Q: How can a small protein grip a surface that mixes strand backbone, hydrophobic side chains and acidic groups? The target is a beta/gamma crystallin 'Greek key' domain-containing protein from Physalacriaceae.

Target sequence: MMKWLALALAFVSSAAAASVSSRAAQTSNIGMTYCTETDYTGICTHATIGAGTCVTFAPGDTFYQTISSVRNDPENVCTIFSGVQCTGTSLAIDEGYSDLTTAGWDNTAAAYICDRNFS

Starting minibinder, 76 residues: QDYKLITLSIKGTLDDVEKGKATATDGDTPWRLVEARRISPDAVLVRAENEDYRFPVIVTASNPDDQHVPARPKSQ

Backbone model:
Amino acid sequence: MMKWLALALAFVSSAAAASVSSRAAQTSNIGMTYCTETDYTGICTHATIGAGTCVTFAPGDTFYQTISSVRNDPENVCTIFSGVQCTGTSLAIDEGYSDLTTAGWDNTAAAYICDRNFS
Amino acid sequence: QDYKLITLSIKGTLDDVEKGKATATDGDTPWRLVEARRISPDAVLVRAENEDYRFPVIVTASNPDDQHVPARPKSQ
């Protein structure tokens, strides 16, 4: 008798739990491509992150101060930073750079943050 | 690429930026902050412009100065 009352569940609670999960993921995922060589070559990643989240490359990471090209997914904007934890100088990216040397930012980024662009 | 790279300095807190009370300059040249959206406790997305150029930039509490921005013509 009682062992089937574990019902469950049903509950609902599950709904509450879902609420918590939904709130944590309420912002859309943001997409960005970055590569260790110009023109989107070399070692590349297409990252999907939460909006407003600082992503840091630790020293020794493949992408720590080695990025030479970068492109936001459509409708997104990003800023790259010279220091970890989004510190130091920065470069705003509204579309992308096929060659970061043109902005003086080759092999410089140690962190980034992105969000959805203004509509 | 068809842009002019500038160094934007923003004076004010992030709250000032969000409320449109911060000032933005490239050297001694003023820029307007025409839209703002808080994206996290530590960051605000702004649209900055002057007569000829406009761009979006993410401003953080740890980087109020030395923001390198590709100023693009308003026509795309």

A: It needs hydrogen-bond partners, nonpolar cover and complementary charge. Initially, binder His68 pairs with the backbone of target Ser90 and Ala92. Binder Ile58 and Leu45 cover a patch including target Val77, Ile113 and Phe118, while binder Arg37 and Arg72 form salt bridges with target Asp115 and Asp94, respectively. All structures and binding outcomes here are computed, not measured.

Q: With that binder as the template, meaning the best design so far, what does serine 40 to alanine do?

A: Predicted binding is about the same, so the template stays. This strand 3 position loosens its contact with target Gly52, and binder Asp66 loses its backbone hydrogen bond to target Ser90. Neither seems essential.

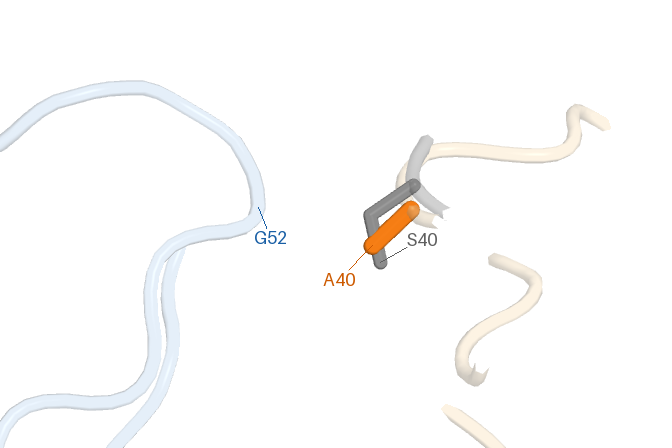
Serine 40 to alanine beside target Gly52, with the old side chain gray, the new one orange and target residues blue. Only one of the repeated predictions is pictured each time, with dashes for its possible hydrogen bonds; the text counts only contacts that most of the models share.

Q: What about arginine 72 to histidine?

A: The modelled interaction gets weaker. Strand 6 loses its salt bridge to target Asp94, and the binder sits differently, with histidine hydrogen-bonding to target Asn117. Shorter and mostly neutral, histidine probably cannot replace that charge pairing.

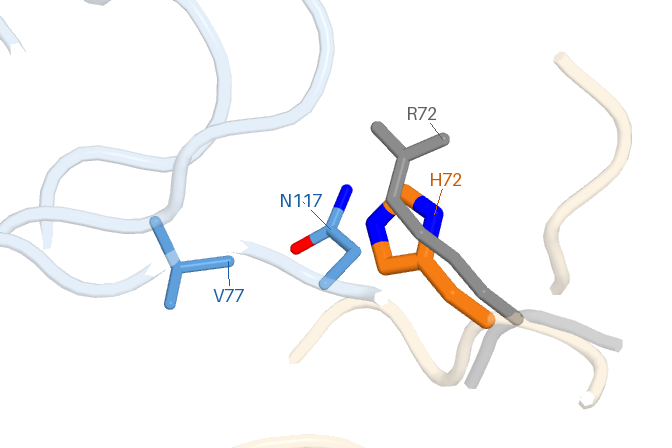
Arginine 72 to histidine near target Val77 and Asn117, with the old binder overlaid on the new pose.

Q: And alanine 43 to serine?

A: The prediction hardly moves. Either residue on strand 4 only grazes target Ile113, so the added hydroxyl apparently has little to do.

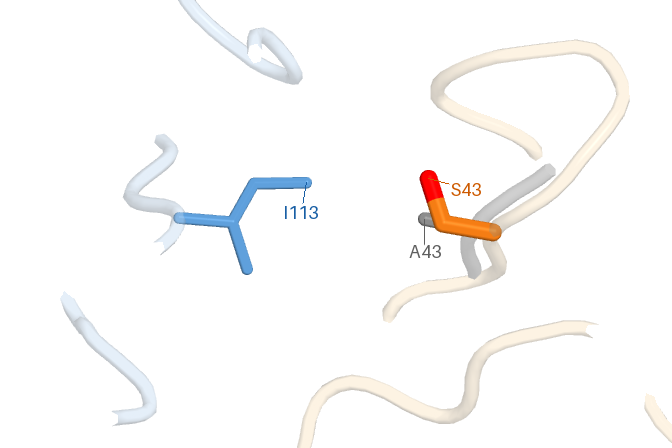
Alanine 43 to serine beside target Ile113.

Q: How does isoleucine 39 to phenylalanine fare?

A: It is expected to be a weaker binder. Isoleucine on strand 3 rests against target Gly52 and Asp115, whereas phenylalanine meets target Phe81, Cys86 and Ile113 in a different pose. The ring may be too bulky for the original seat.

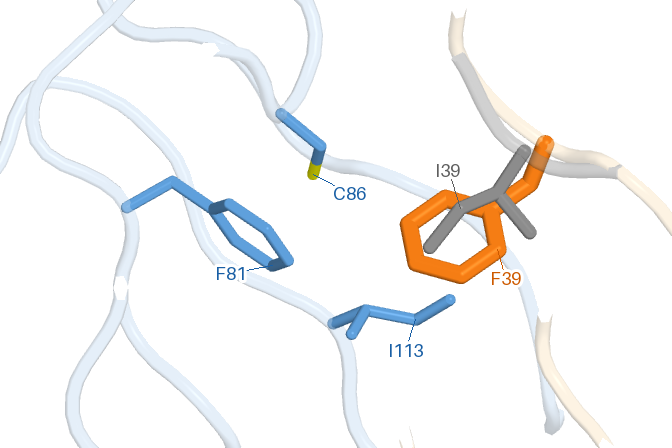
Isoleucine 39 to phenylalanine near target Phe81, Cys86 and Ile113, with the old binder overlaid on the new pose.

Q: What about aspartate 66 to serine?

A: That is a predicted gain, and it becomes the template. The loop aspartate lies against target Thr89 and shares a backbone hydrogen bond with target Ser90; serine only brushes them. These contacts do not explain the gain, though removing negative charge near an acidic target might help.

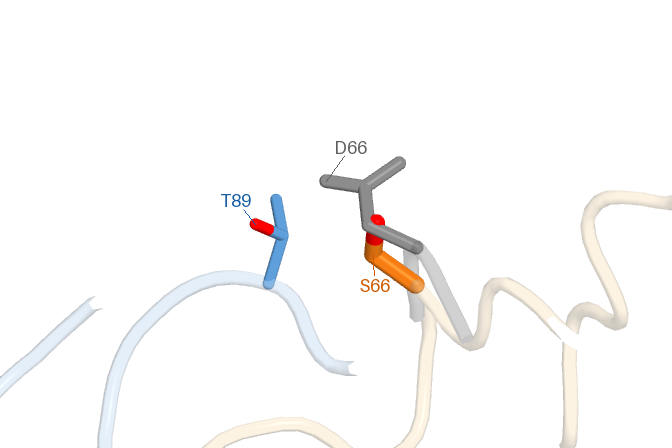
Aspartate 66 to serine beside target Thr89.

Q: And serine 62 to alanine?

A: Modelled binding holds level, and the edit is not kept. This loop position loses its hydrogen bond to the backbone of target Cys86 but still touches target Thr87, while binder Ser66 settles against target Thr89. The hydroxyl looks dispensable.

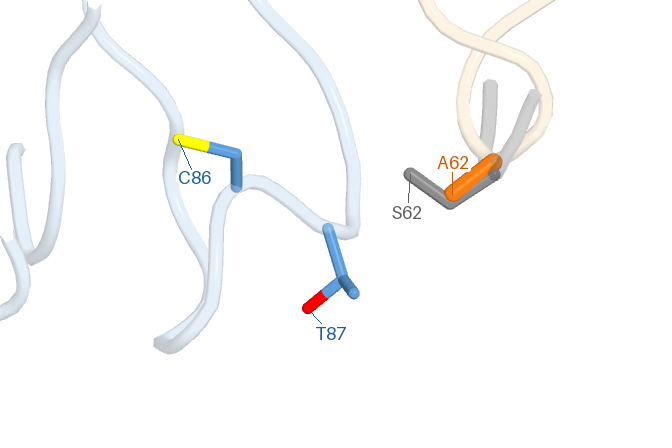
Serine 62 to alanine beside target Cys86 and Thr87.

Q: What happens with arginine 37 to leucine, valine 46 to isoleucine and isoleucine 58 to tyrosine?

A: There is a large predicted loss, with no reliable placement of the binder. In the template, Arg37 bonds to target Asp115 and the backbone of target Arg116, Val46 skims target Phe118, and Ile58 on strand 5 nestles among target Val77, Cys78, Ile113 and Cys114. Lost polar bonds or crowding by tyrosine could be responsible, but neither is isolated.

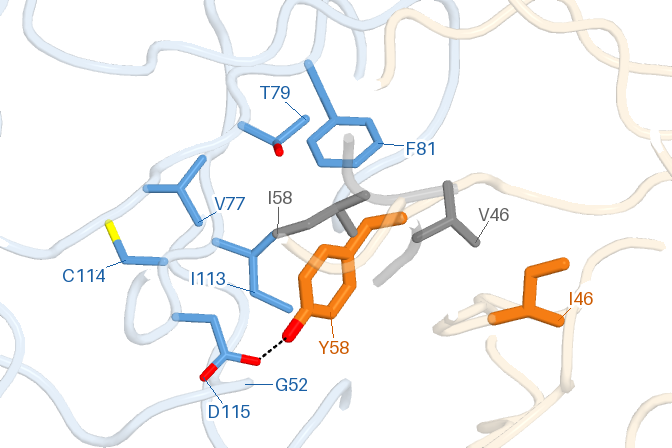
Isoleucine 58 to tyrosine and valine 46 to isoleucine, with target residues including Val77, Ile113 and Cys114.

Q: And serine 40 to aspartate, valine 46 to tryptophan and proline 70 to tryptophan?

A: The modelled interaction gets much weaker, and the pose is uncertain. Binder Ser40 originally meets target Gly52, Val46 skims target Phe118, and Pro70 on strand 6 lies against target Ala92. Two large rings and an added negative charge may be hard to accommodate.

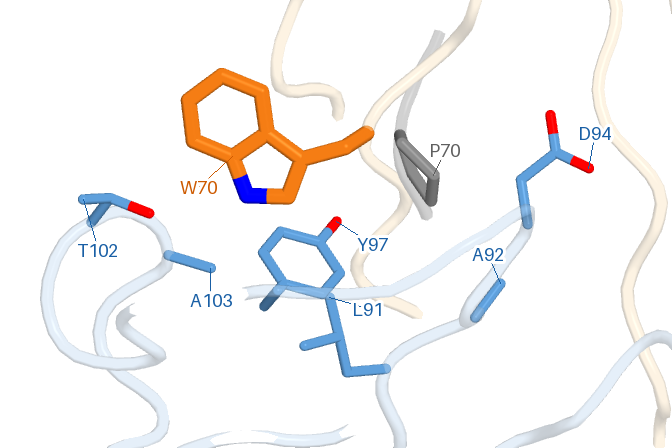
Proline 70 to tryptophan, with target residues including Ala92, Asp94 and Tyr97.

Q: What about arginine 37 to isoleucine, arginine 47 to tryptophan and serine 66 to leucine?

A: This design is expected to bind far more weakly. Position 37 trades its polar bonds for contact with target Phe118, which binder positions 35 and 47 no longer cover. Trp47 only grazes target Asn117, and Leu66 remains marginal beside target Thr89 and Ser90. New hydrogen bonds elsewhere, to target Gly52 and Cys86, apparently cannot compensate.

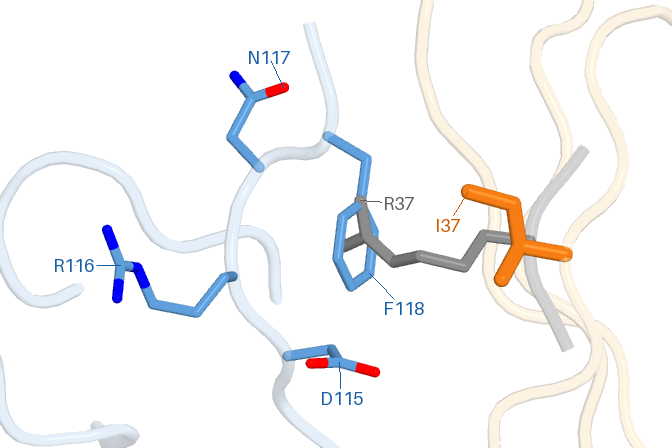
Arginine 37 to isoleucine beside target Asp115, Arg116, Asn117 and Phe118.

Q: How about isoleucine 39 to leucine, leucine 45 to phenylalanine and isoleucine 58 to methionine?

A: Predicted binding falls sharply, and no dependable pose emerges. The original residues span strands 3 to 5, covering target Gly52, Val77, Ile113 and Phe118 among others. All the replacements are hydrophobic, which suggests that shape matters here too.

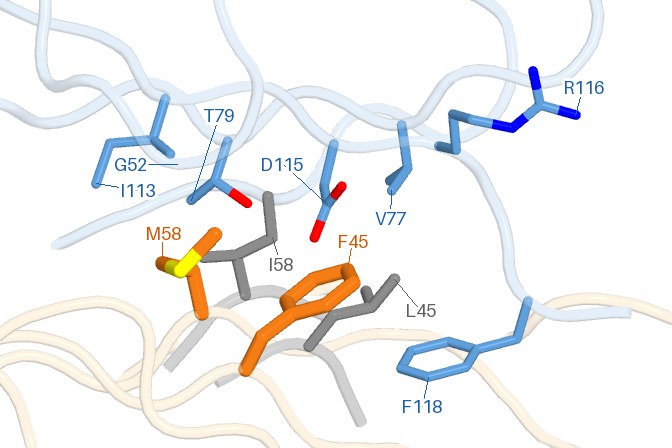
Isoleucine 58 to methionine and leucine 45 to phenylalanine, with target residues including Val77, Ile113 and Phe118.

Q: And alanine 36 to leucine?

A: It brings a predicted loss. Alanine on strand 3 just reaches target Phe118; leucine finds no consistent partner, and the pose changes. Losing so faint a contact does not readily explain the result.

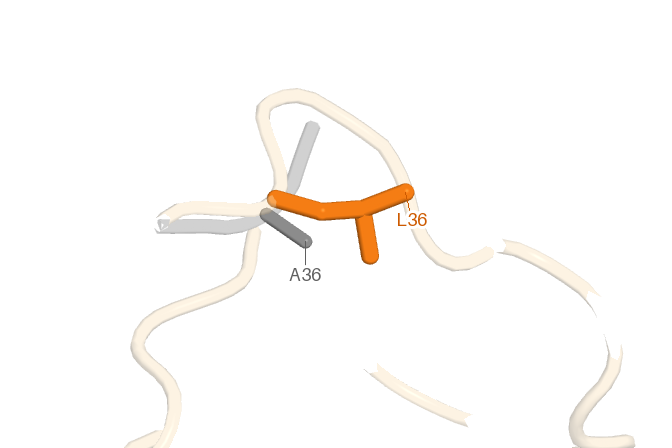
Alanine 36 to leucine, with the old binder overlaid on the new pose and no target residue near enough to draw.

Q: What of arginine 37 to lysine, isoleucine 58 to valine and glutamine 67 to arginine?

A: The modelled interaction weakens. Lysine preserves the bonds to target Asp115 and Arg116, but valine leaves the target's Val77 and Ile113 patch for its Thr79. Binder position 67 loses its hydrogen bond to target Ser90, and binder Val57 comes off target Ala92. Reduced packing is a plausible cause, though the edits are not separated.

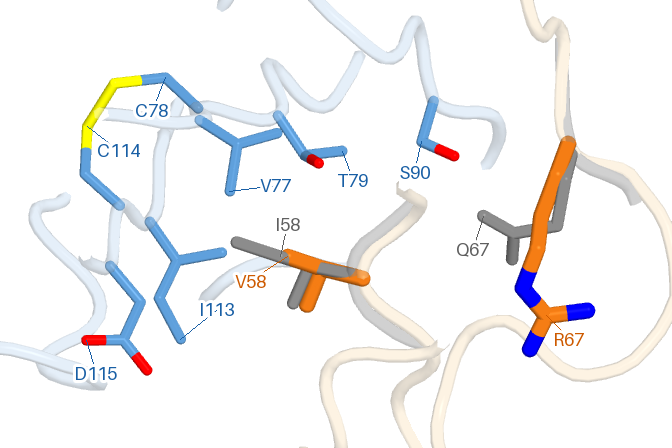
Isoleucine 58 to valine and glutamine 67 to arginine, with target residues including Val77, Thr79, Ser90 and Ile113.

Q: And proline 56 to asparagine?

A: A large predicted gain makes this the template. Proline on strand 5 touches target Val77 and Asp94; asparagine instead hydrogen-bonds to target Asn117. Binder Leu45 now reaches that residue too, while binder Ser62 leaves target Thr87. The amide probably supplies a polar match that proline cannot offer.

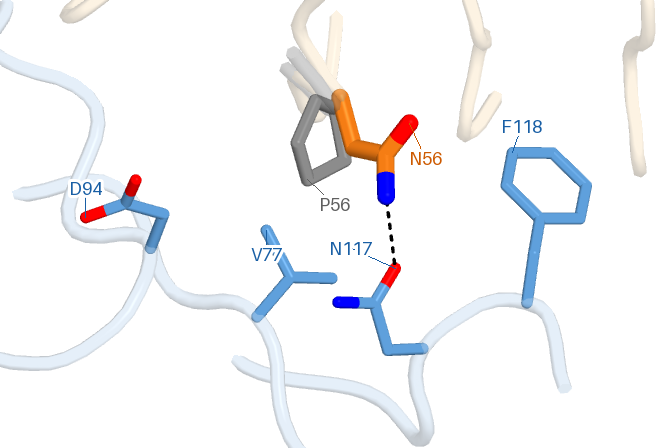
Proline 56 to asparagine near target Val77, Asp94, Asn117 and Phe118.

Q: What about glutamine 1 to tyrosine, glutamate 35 to aspartate and aspartate 65 to leucine?

A: Weaker binding is expected. Loop positions 1 and 65 lack lasting target contacts before and after, and position 35 stays against target Phe118. Binder Asn56 even gains contact with that ring, and binder Arg72 a salt bridge to target Glu95, so the contacts leave this loss unexplained.

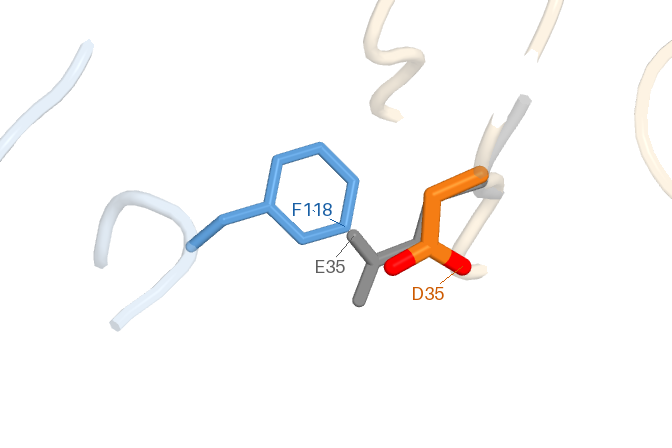
Glutamate 35 to aspartate beside target Phe118.

Q: And valine 57 to arginine, aspartate 65 to threonine and proline 70 to arginine?

A: The predicted loss is large. Binder Val57 and Pro70 both lie against target Ala92; the arginines instead pair with target Asp94 and Glu95 in an altered pose, with Arg70's backbone also bonding to target Asn117. Position 65 stays unengaged. Salt bridges seem a poor substitute for the compact nonpolar fit.

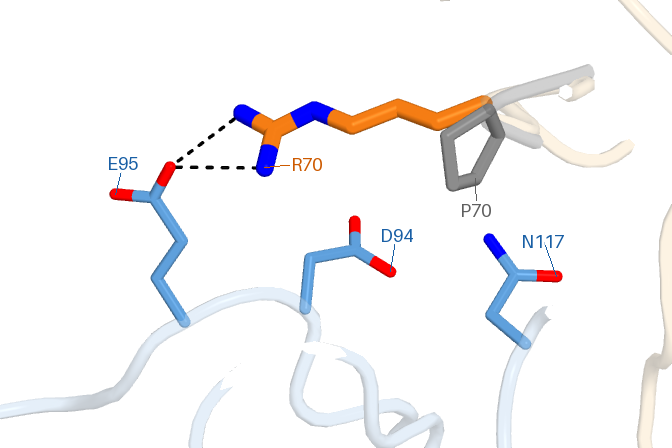
Proline 70 to arginine near target Asp94, Glu95 and Asn117, with the old binder overlaid on the new pose.

Q: How do serine 62 to isoleucine, aspartate 65 to serine and glutamine 67 to lysine fare?

A: Predicted binding is essentially unchanged, and the template stays. Binder positions 62 and 63 lose hydrogen bonds to target Cys86 and Ser90, respectively. Ser65 skims target Gly88 and Thr89, and position 67 still only brushes target Ser90. This stretch appears tolerant.

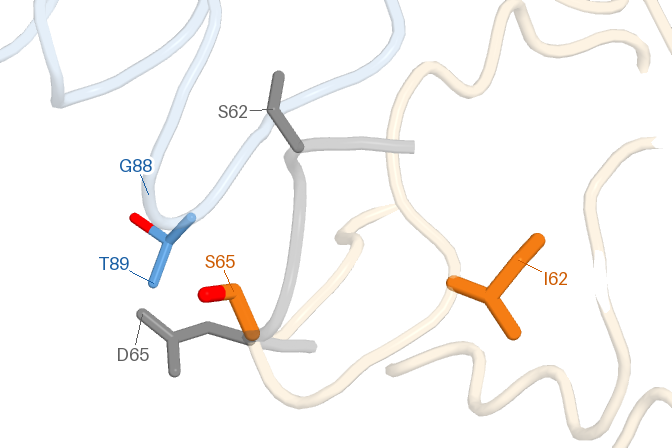
Serine 62 to isoleucine and aspartate 65 to serine near target Gly88 and Thr89, with the old binder overlaid on the new pose.

Q: What about glutamate 35 to arginine, proline 64 to leucine and histidine 68 to glutamine?

A: The modelled interaction gets stronger, and all three enter the template. Arg35 stays against target Phe118, and Leu64 loses a faint contact with target Gly88. Gln68 retains histidine's backbone pairing, contact with target Leu91 and hydrogen bond to target Trp105. Elsewhere, binder Arg54 gains a salt bridge to target Asp94 and binder Ile58 a backbone hydrogen bond to target Thr79, while binder Thr60 leaves target Phe81. Added positive charge may help, but no single edit can be credited.

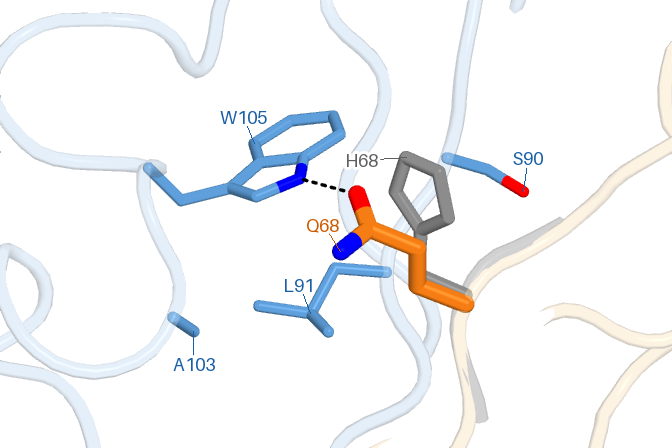
Histidine 68 to glutamine near target Ser90, Leu91, Ala103 and Trp105.

Q: And glutamine 67 to asparagine?

A: The prediction is about even, so the edit is not kept. Both amides on strand 6 only graze target Ser90. Binder Arg54 loses its salt bridge, perhaps offset by binder Asn63 and Pro70 settling against target Ser90 and Asp94, respectively.

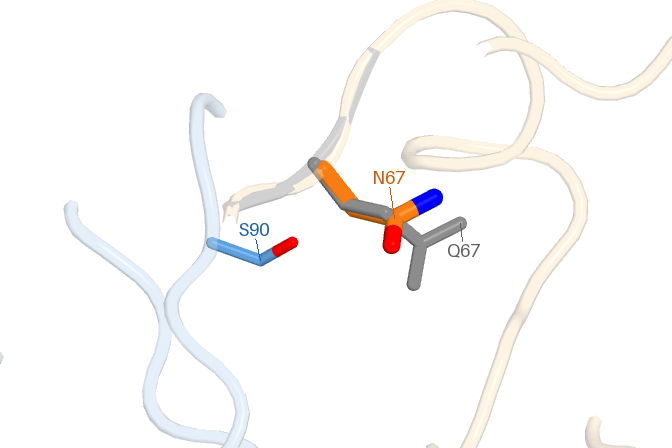
Glutamine 67 to asparagine beside target Ser90.

Q: Which design is best overall?

A: The one combining aspartate 66 to serine, proline 56 to asparagine, glutamate 35 to arginine, proline 64 to leucine and histidine 68 to glutamine. It is expected to be a far stronger binder than the start, and its interface is confidently predicted.

Its sequence: QDYKLITLSIKGTLDDVEKGKATATDGDTPWRLVRARRISPDAVLVRAENEDYRFNVIVTASNLDSQQVPARPKSQ

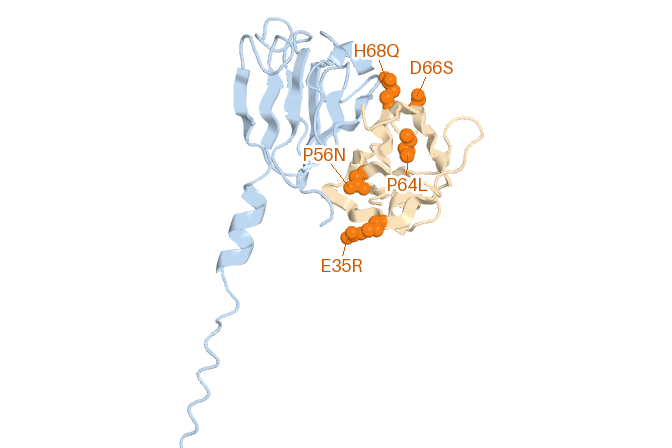
The final complex, with the target pale blue, the binder pale orange and side chains that differ from the start as orange spheres.

Q: What does this target want from a binder?

A: The predictions favor a closely fitted aliphatic centre, with binder Ile39, Leu45 and Ile58 over target Gly52, Val77, Ile113 and Phe118. Beside it, an amide at binder position 56 facing target Asn117 gives the clearest predicted gain. Binder position 68 pairs with the target strand, while compact Val57 and Pro70 cover target Ala92.

Around these, the predictions favor long, positive side chains: binder Arg72 at target Asp94, and binder Arg37 at the backbone of target Arg116, although its salt bridge is absent from the final model. They prefer serine to aspartate at binder position 66 and tolerate some change at 40, 43, 62 and 67. They disfavor extra bulk at 36 and 39 and, on the evidence of combined edits only, reshaping the centre, making 37 hydrophobic or putting large side chains at 57 and 70.